# Interface mutations in a minibinder against a CHRD domain protein

A phenylalanine projects from a loop of the target, a CHRD domain-containing protein from an Opitutaceae bacterium, offering an aromatic surface beside a set of largely hydrophobic strands. A 94-residue minibinder covers this site with two helices and pairs one of its own strands with a strand of the target.

Target: MSTPTATLTLSNVVFHTLPTFSTATFSLTSSDPTADFSFDNVGNTLTIQAASTTAQVEITFVLDDANHILTGLAFMPDGSAEVGRRAFPDIAVSRSTTCSTLVVTDDYSLNGTVAQTFPFVLLIQRVSDGHVGGIDPGIINNPNEN

Starting binder: MNAEFIVKLLVAILLSGNEKELRRLIREIYEYLSEEQVEEIKRRAREMLEESENDPSKPVPFLQSDGTIKSEVLADALREVIEKMEEIKRELEQ

All structures and binding effects described here are computed, and none has been tested by experiment. Every mutation is in the binder, and each mutant is made from and compared with the template, the best design up to that point.

## Phe5→Asn + Tyr32→Ser

This mutant comes out ahead in the prediction and becomes the template. In the binder's first helix, Phe5 lies against target Phe21, Val121 and Gly134 through Asp136. The smaller Asn5 retains Phe21 and Val121 as partners and hydrogen-bonds to Asp136, while binder Ser32 largely gives up the tyrosine's contact with target Thr17. The new bond may offset the lost packing, but neither mutation is tested alone.

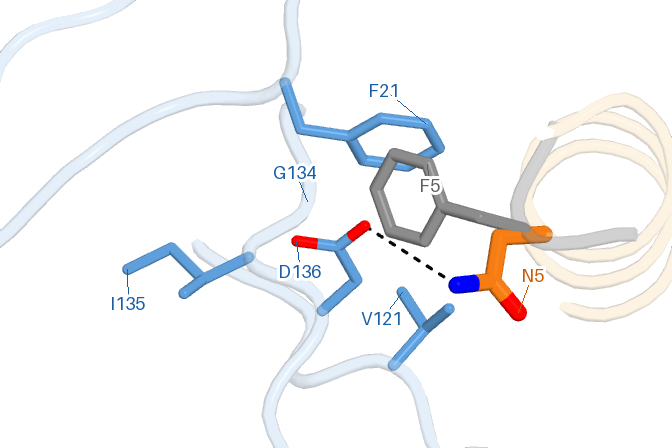
Phe5→Asn, with the old side chain in gray, the new one in orange and target Phe21, Val121 and Gly134 through Asp136 in blue. These views use one predicted model apiece and draw its polar contacts as dashes; the discussion ignores those that don't recur across predictions.

## Lys8→Asp + Glu51→Gln

Predicted affinity decreases sharply, and the template stays. Binder Lys8 lies across target Met76 and Val121, whereas Glu51 has no stable partner on the target. The mutant cannot be placed reliably, so its contacts are unknown. Plausibly, a short carboxylate is a poor substitute for lysine's long aliphatic stem on this nonpolar patch.

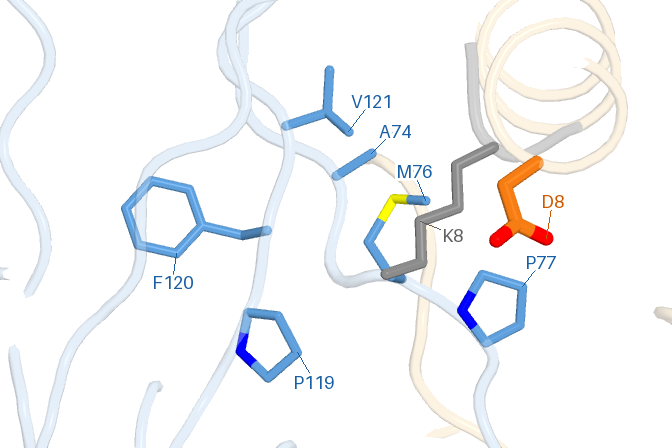
Lys8→Asp, with target Met76, Pro77, Pro119 and Val121.

## Leu63→Val

The mutant scores level with the template and is not kept. Both residues rest against target Leu73 and hydrogen-bond to it backbone to backbone, and valine also meets target Phe88. Being hydrophobic and well suited to strands, valine appears to do the same job.

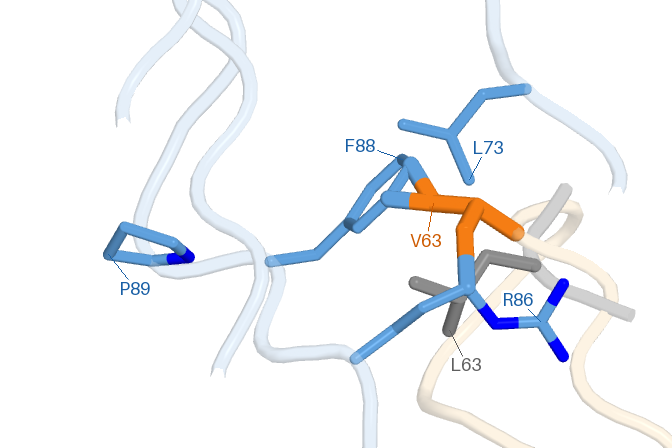
Leu63→Val, with target Leu73 and Phe88.

## Asn5→Ser

Predicted affinity is essentially unchanged, so Asn5 remains. Serine preserves the hydrogen bond to target Asp136 and packs against that residue instead of target Phe21 and Val121. The two small polar side chains seem interchangeable here.

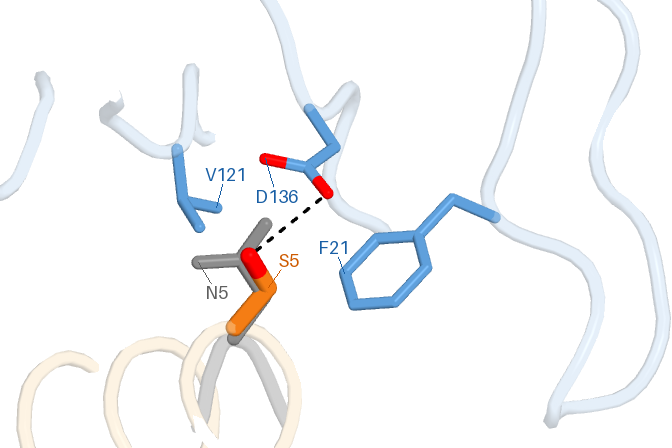
Asn5→Ser, with target Phe21, Val121 and Asp136.

## Asn2→Tyr + Ala12→Val + Leu25→Trp

This combination scores far below the template and is discarded. Binder Tyr2 gains contact with target Pro19 and Phe21, and Val12 stays on target Leu123. Where binder Leu25 only grazes the surface, tryptophan meets target Leu18 and His131 and bonds to the Val132 backbone. However, the binder shifts and its Arg24 loses a bond to that backbone, suggesting that the added bulk disturbs the fit.

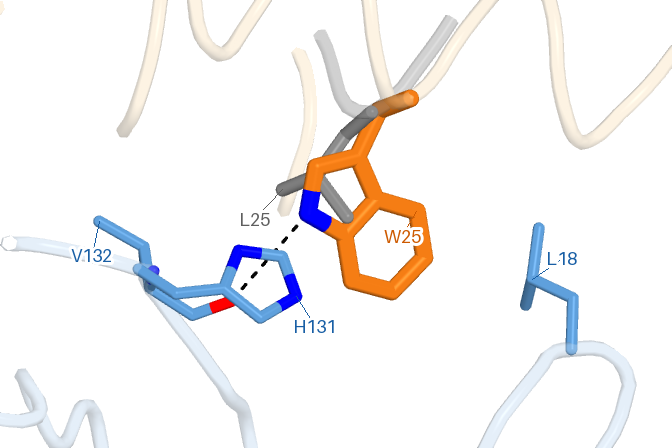
Leu25→Trp, with target Leu18, His131 and Val132.

## Asn18→His + Pro61→Phe

The prediction is about even, and neither mutation is retained. Binder His18 settles against target Val132. Phe61 keeps proline's backbone bond to target Phe75 and trades contact with target Phe88 for Gly84 and Arg85. The binder moves, and gains and losses elsewhere may cancel.

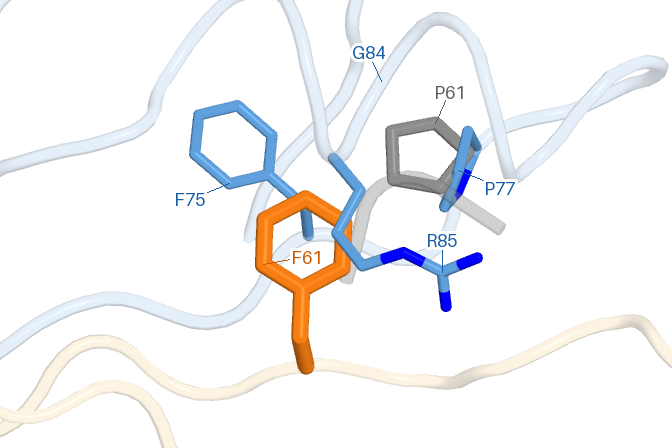
Pro61→Phe, with target Phe75, Gly84 and Arg85 and the old binder overlaid on the new pose.

## Pro59→Arg

This single mutation is expected to enhance affinity and enters the template. Proline has no persistent target contact, and arginine only brushes target Phe75 and Pro77, so direct contacts do not explain the gain. It may come from a shift in pose that brings binder Ala12, Val60 and Phe62 against target Val121, Met76 and Leu73, respectively.

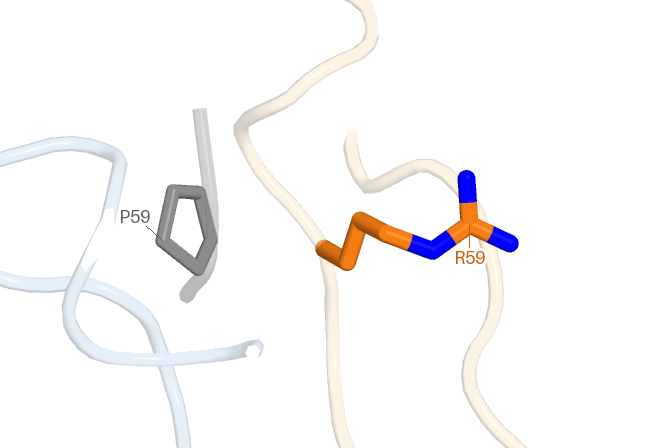
Pro59→Arg, with the old binder overlaid on the new pose and no target residue near enough to draw.

## Ile6→Leu + Gln64→Arg

The pair comes out behind in the prediction and is dropped. Binder residue 6 moves from target Pro19 to Leu18 and Phe21, while residue 64 remains peripheral. As the binder repositions, its Asn5 loses the bond to target Asp136, and its Ala12 and Val60 lose their recently acquired packing. These losses may outweigh the new contacts.

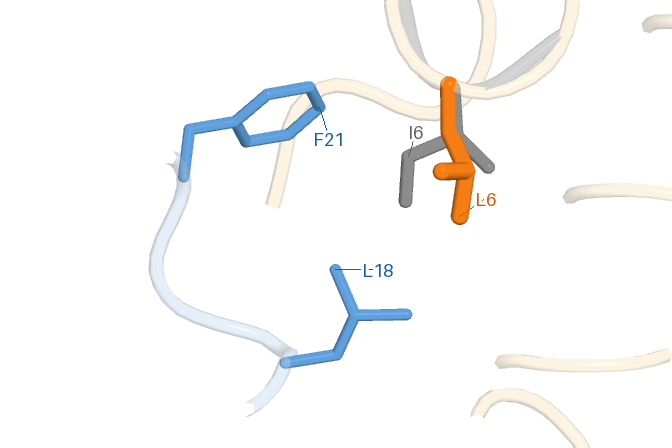
Ile6→Leu, with target Leu18 and Phe21 and the old binder overlaid on the new pose.

## Glu21→Asp + Pro61→Glu

Predicted affinity decreases, leaving the template in place. Binder Glu21 contacts target His131 and Val132 and hydrogen-bonds to the latter's backbone, but the shorter aspartate retains only the Val132 packing. Binder Glu61 keeps the backbone bond to target Phe75 without proline's packing. Either reduced reach or lost nonpolar contact could be responsible, and a new salt bridge from binder Lys8 to target Asp78 does not compensate.

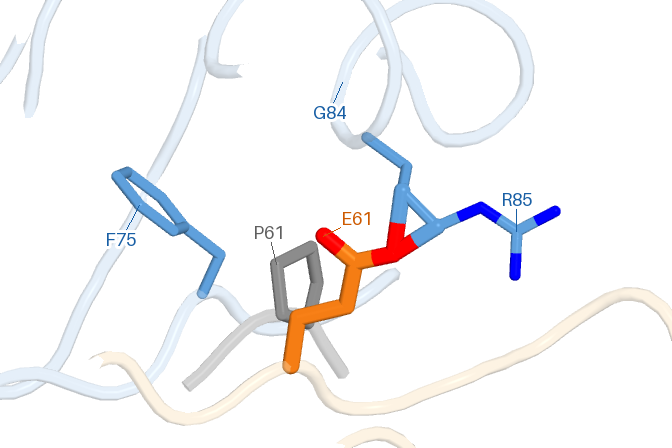
Pro61→Glu, with target Phe75, Gly84 and Arg85.

## Asn5→Phe + Phe62→Met + Glu72→Met

This mutant scores above the template and replaces it. The restored Phe5 exchanges the hydrogen bond to target Asp136 for packing across target Phe21 and Gly134 through Asp136. Binder Met62 stays on target Ala74 and Leu123 and meets Gly72 instead of Leu73, while binder residue 72 has no steady contact in either form. Broader hydrophobic coverage may help, but both exchanges between Phe5 and Asn5 occur in improved mutants alongside other changes, so neither residue is shown to be superior.

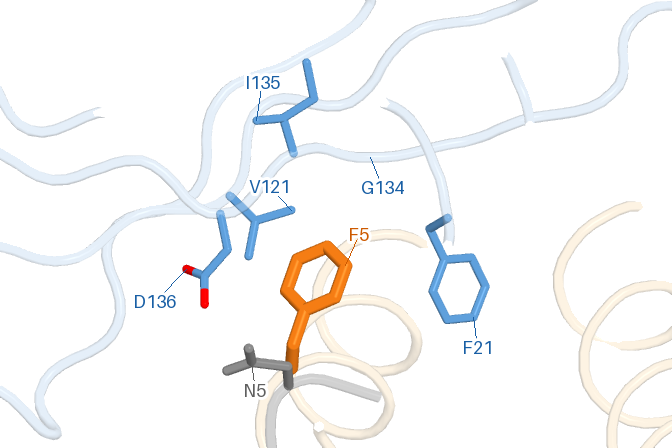
Asn5→Phe, with target Phe21, Gly134, Ile135 and Asp136.

## Glu21→Lys + Arg24→Lys + Leu63→His

These mutations are expected to reduce affinity and are not kept. Binder Lys21 bonds to the backbone of target Gly130 rather than Val132, and Lys24 scarcely reaches target His131, which arginine contacts. Binder His63 preserves strand pairing but leaves target Ile91 and Leu102 for Phe75 and Ala92, perhaps because a polar ring suits that aliphatic patch poorly.

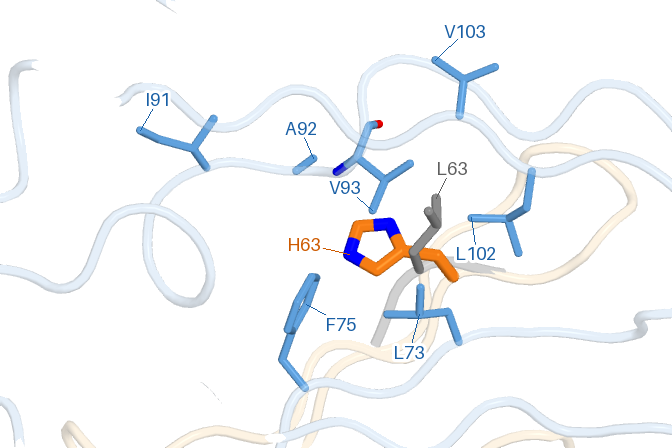
Leu63→His, with target Leu73, Phe75, Ile91, Ala92 and Leu102.

## Leu10→Met

Predicted affinity holds steady, and Leu10 stays. Neither side chain engages the target consistently, which probably explains the tolerance despite some rearranged contacts elsewhere.

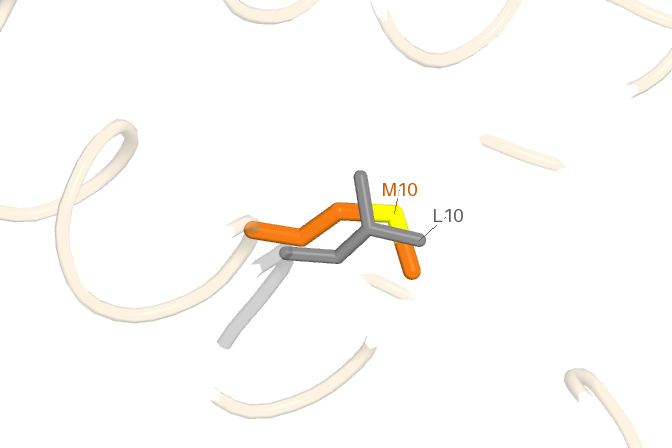
Leu10→Met, with no target residue near enough to draw.

## Phe5→Tyr + Leu74→Ile

The mutant scores below the template and is set aside. Tyr5 keeps the phenylalanine's partners and adds a hydrogen bond to the backbone of target Gly134, while binder Ile74 still meets target Pro77. The contacts do not account for the decline, although the cost of desolvating a hydroxyl is one possibility.

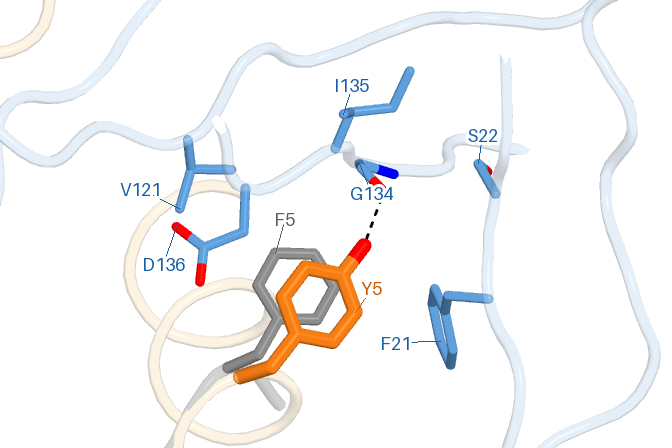
Phe5→Tyr, with target Phe21, Gly134, Ile135 and Asp136.

## Leu33→Met + Leu63→Gln

This pair falls behind in the prediction and is not carried forward. Binder Met33 only skims target Leu18 and Pro19, where leucine packs. Gln63 keeps the strand pairing but swaps contact with target Ile91 and Leu102 for a bond to the Pro89 backbone. Binder Ile6 and Leu9 also leave target Phe21, making lost hydrophobic contact a likely cause.

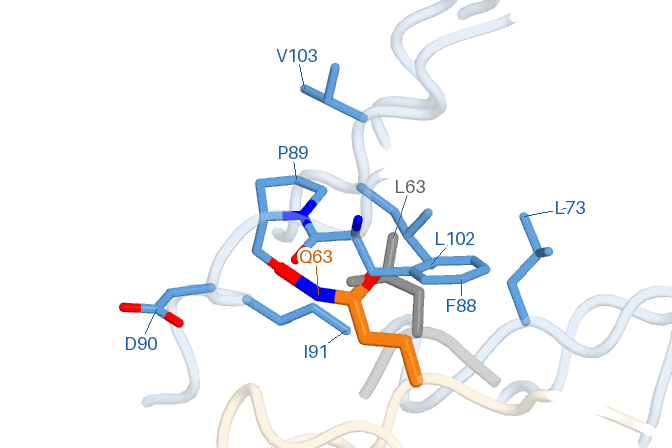
Leu63→Gln, with target Leu73, Pro89, Ile91 and Leu102.

## Ser65→Gln + Gly67→Ile

A large decrease in predicted affinity rules this mutant out. Gln65 loses serine's backbone bond and packing with target Thr71, and Ile67 finds no lasting partner. The binder shifts so that its Met62, rather than Pro61, pairs with target Phe75. The larger residues may distort the turn between the binder's strands and push the pairing out of register.

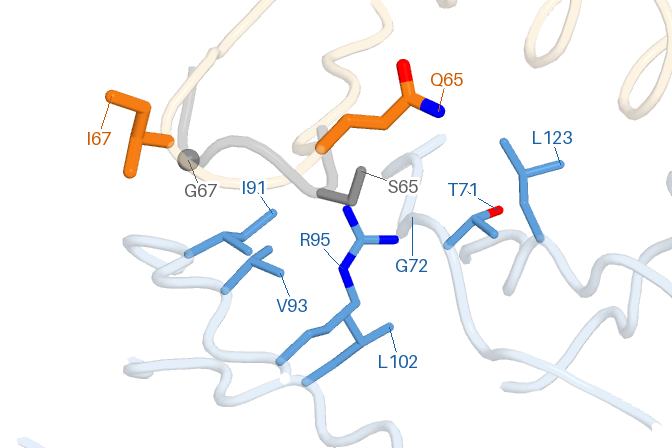
Ser65→Gln + Gly67→Ile, with target Thr71, Gly72, Ile91 and Val93.

## Arg59→Glu + Val60→Asn

The two mutations are expected to reduce affinity, and the template stands. Residue 59 remains marginal, while Asn60 loses valine's contact with target Met76. The strand slips, pairing binder Met62 and Gln64 with target Phe75 and Leu73. Valine may help hold the register, though the charge reversal could also contribute.

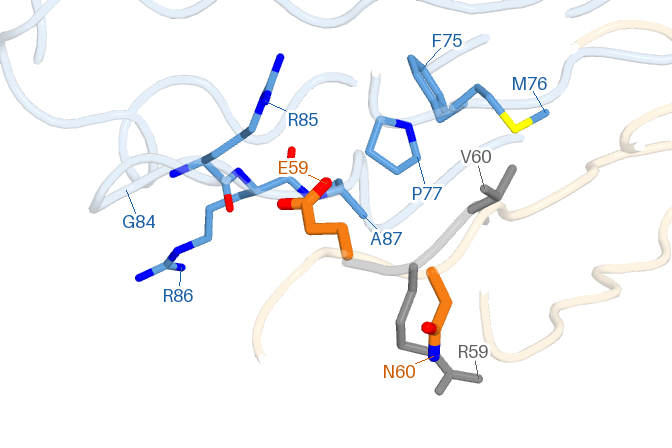
Arg59→Glu + Val60→Asn, with target Phe75, Met76 and Pro77.

## The final design and what the target favors

The best design carries Tyr32→Ser + Pro59→Arg + Phe62→Met + Glu72→Met, with Phe5 restored. It comes out far ahead of the starting binder in the prediction, and its interface is modeled with confidence.

Final binder: MNAEFIVKLLVAILLSGNEKELRRLIREIYESLSEEQVEEIKRRAREMLEESENDPSKRVPMLQSDGTIKSMVLADALREVIEKMEEIKRELEQ

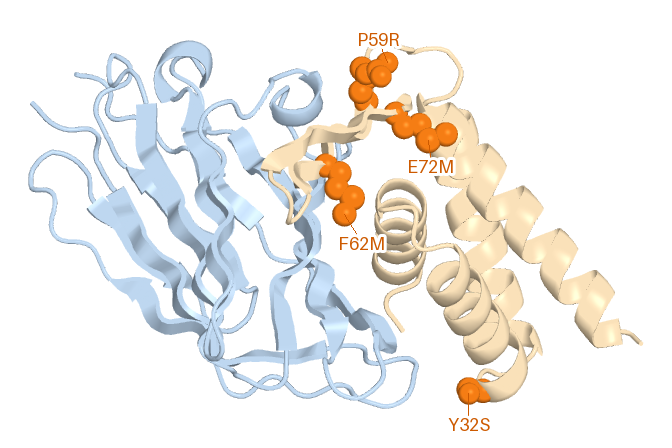
The final complex, with the target in pale blue, the binder in pale orange and side chains that differ from the start as orange spheres.

The predictions favor a binder strand held in register, with positions 61, 63 and 65 bonded to the backbones of target Phe75, Leu73 and Thr71. Nonpolar side chains suit binder positions 60 to 63: valine at 60, proline or possibly phenylalanine at 61, methionine at 62 in the best design, and leucine or valine at 63. Arginine in place of proline at 59 is the only gain traced to a single mutation.

Elsewhere, the favored binder surrounds target Phe21 with Phe5, Ile6, Leu9 and Leu25, although position 5 also accepts a small polar partner for target Asp136. Binder Ile29 and Leu33 cover target Leu18, and the small Ala12 sits against target Val121 and Leu123. Long side chains let binder Lys8 reach target Met76 and binder Glu21 reach the backbone of target Val132.

The predictions disfavor mutants that shorten binder position 8 or 21 to aspartate, add bulk at 2, 12 and 25 together, enlarge Ser65 and Gly67, or place polar residues at 60, 61 or 63. These cautions come from combined mutations, so individual blame is uncertain. Overall, preserving hydrophobic packing and strand register appears more dependable than adding hydrogen bonds.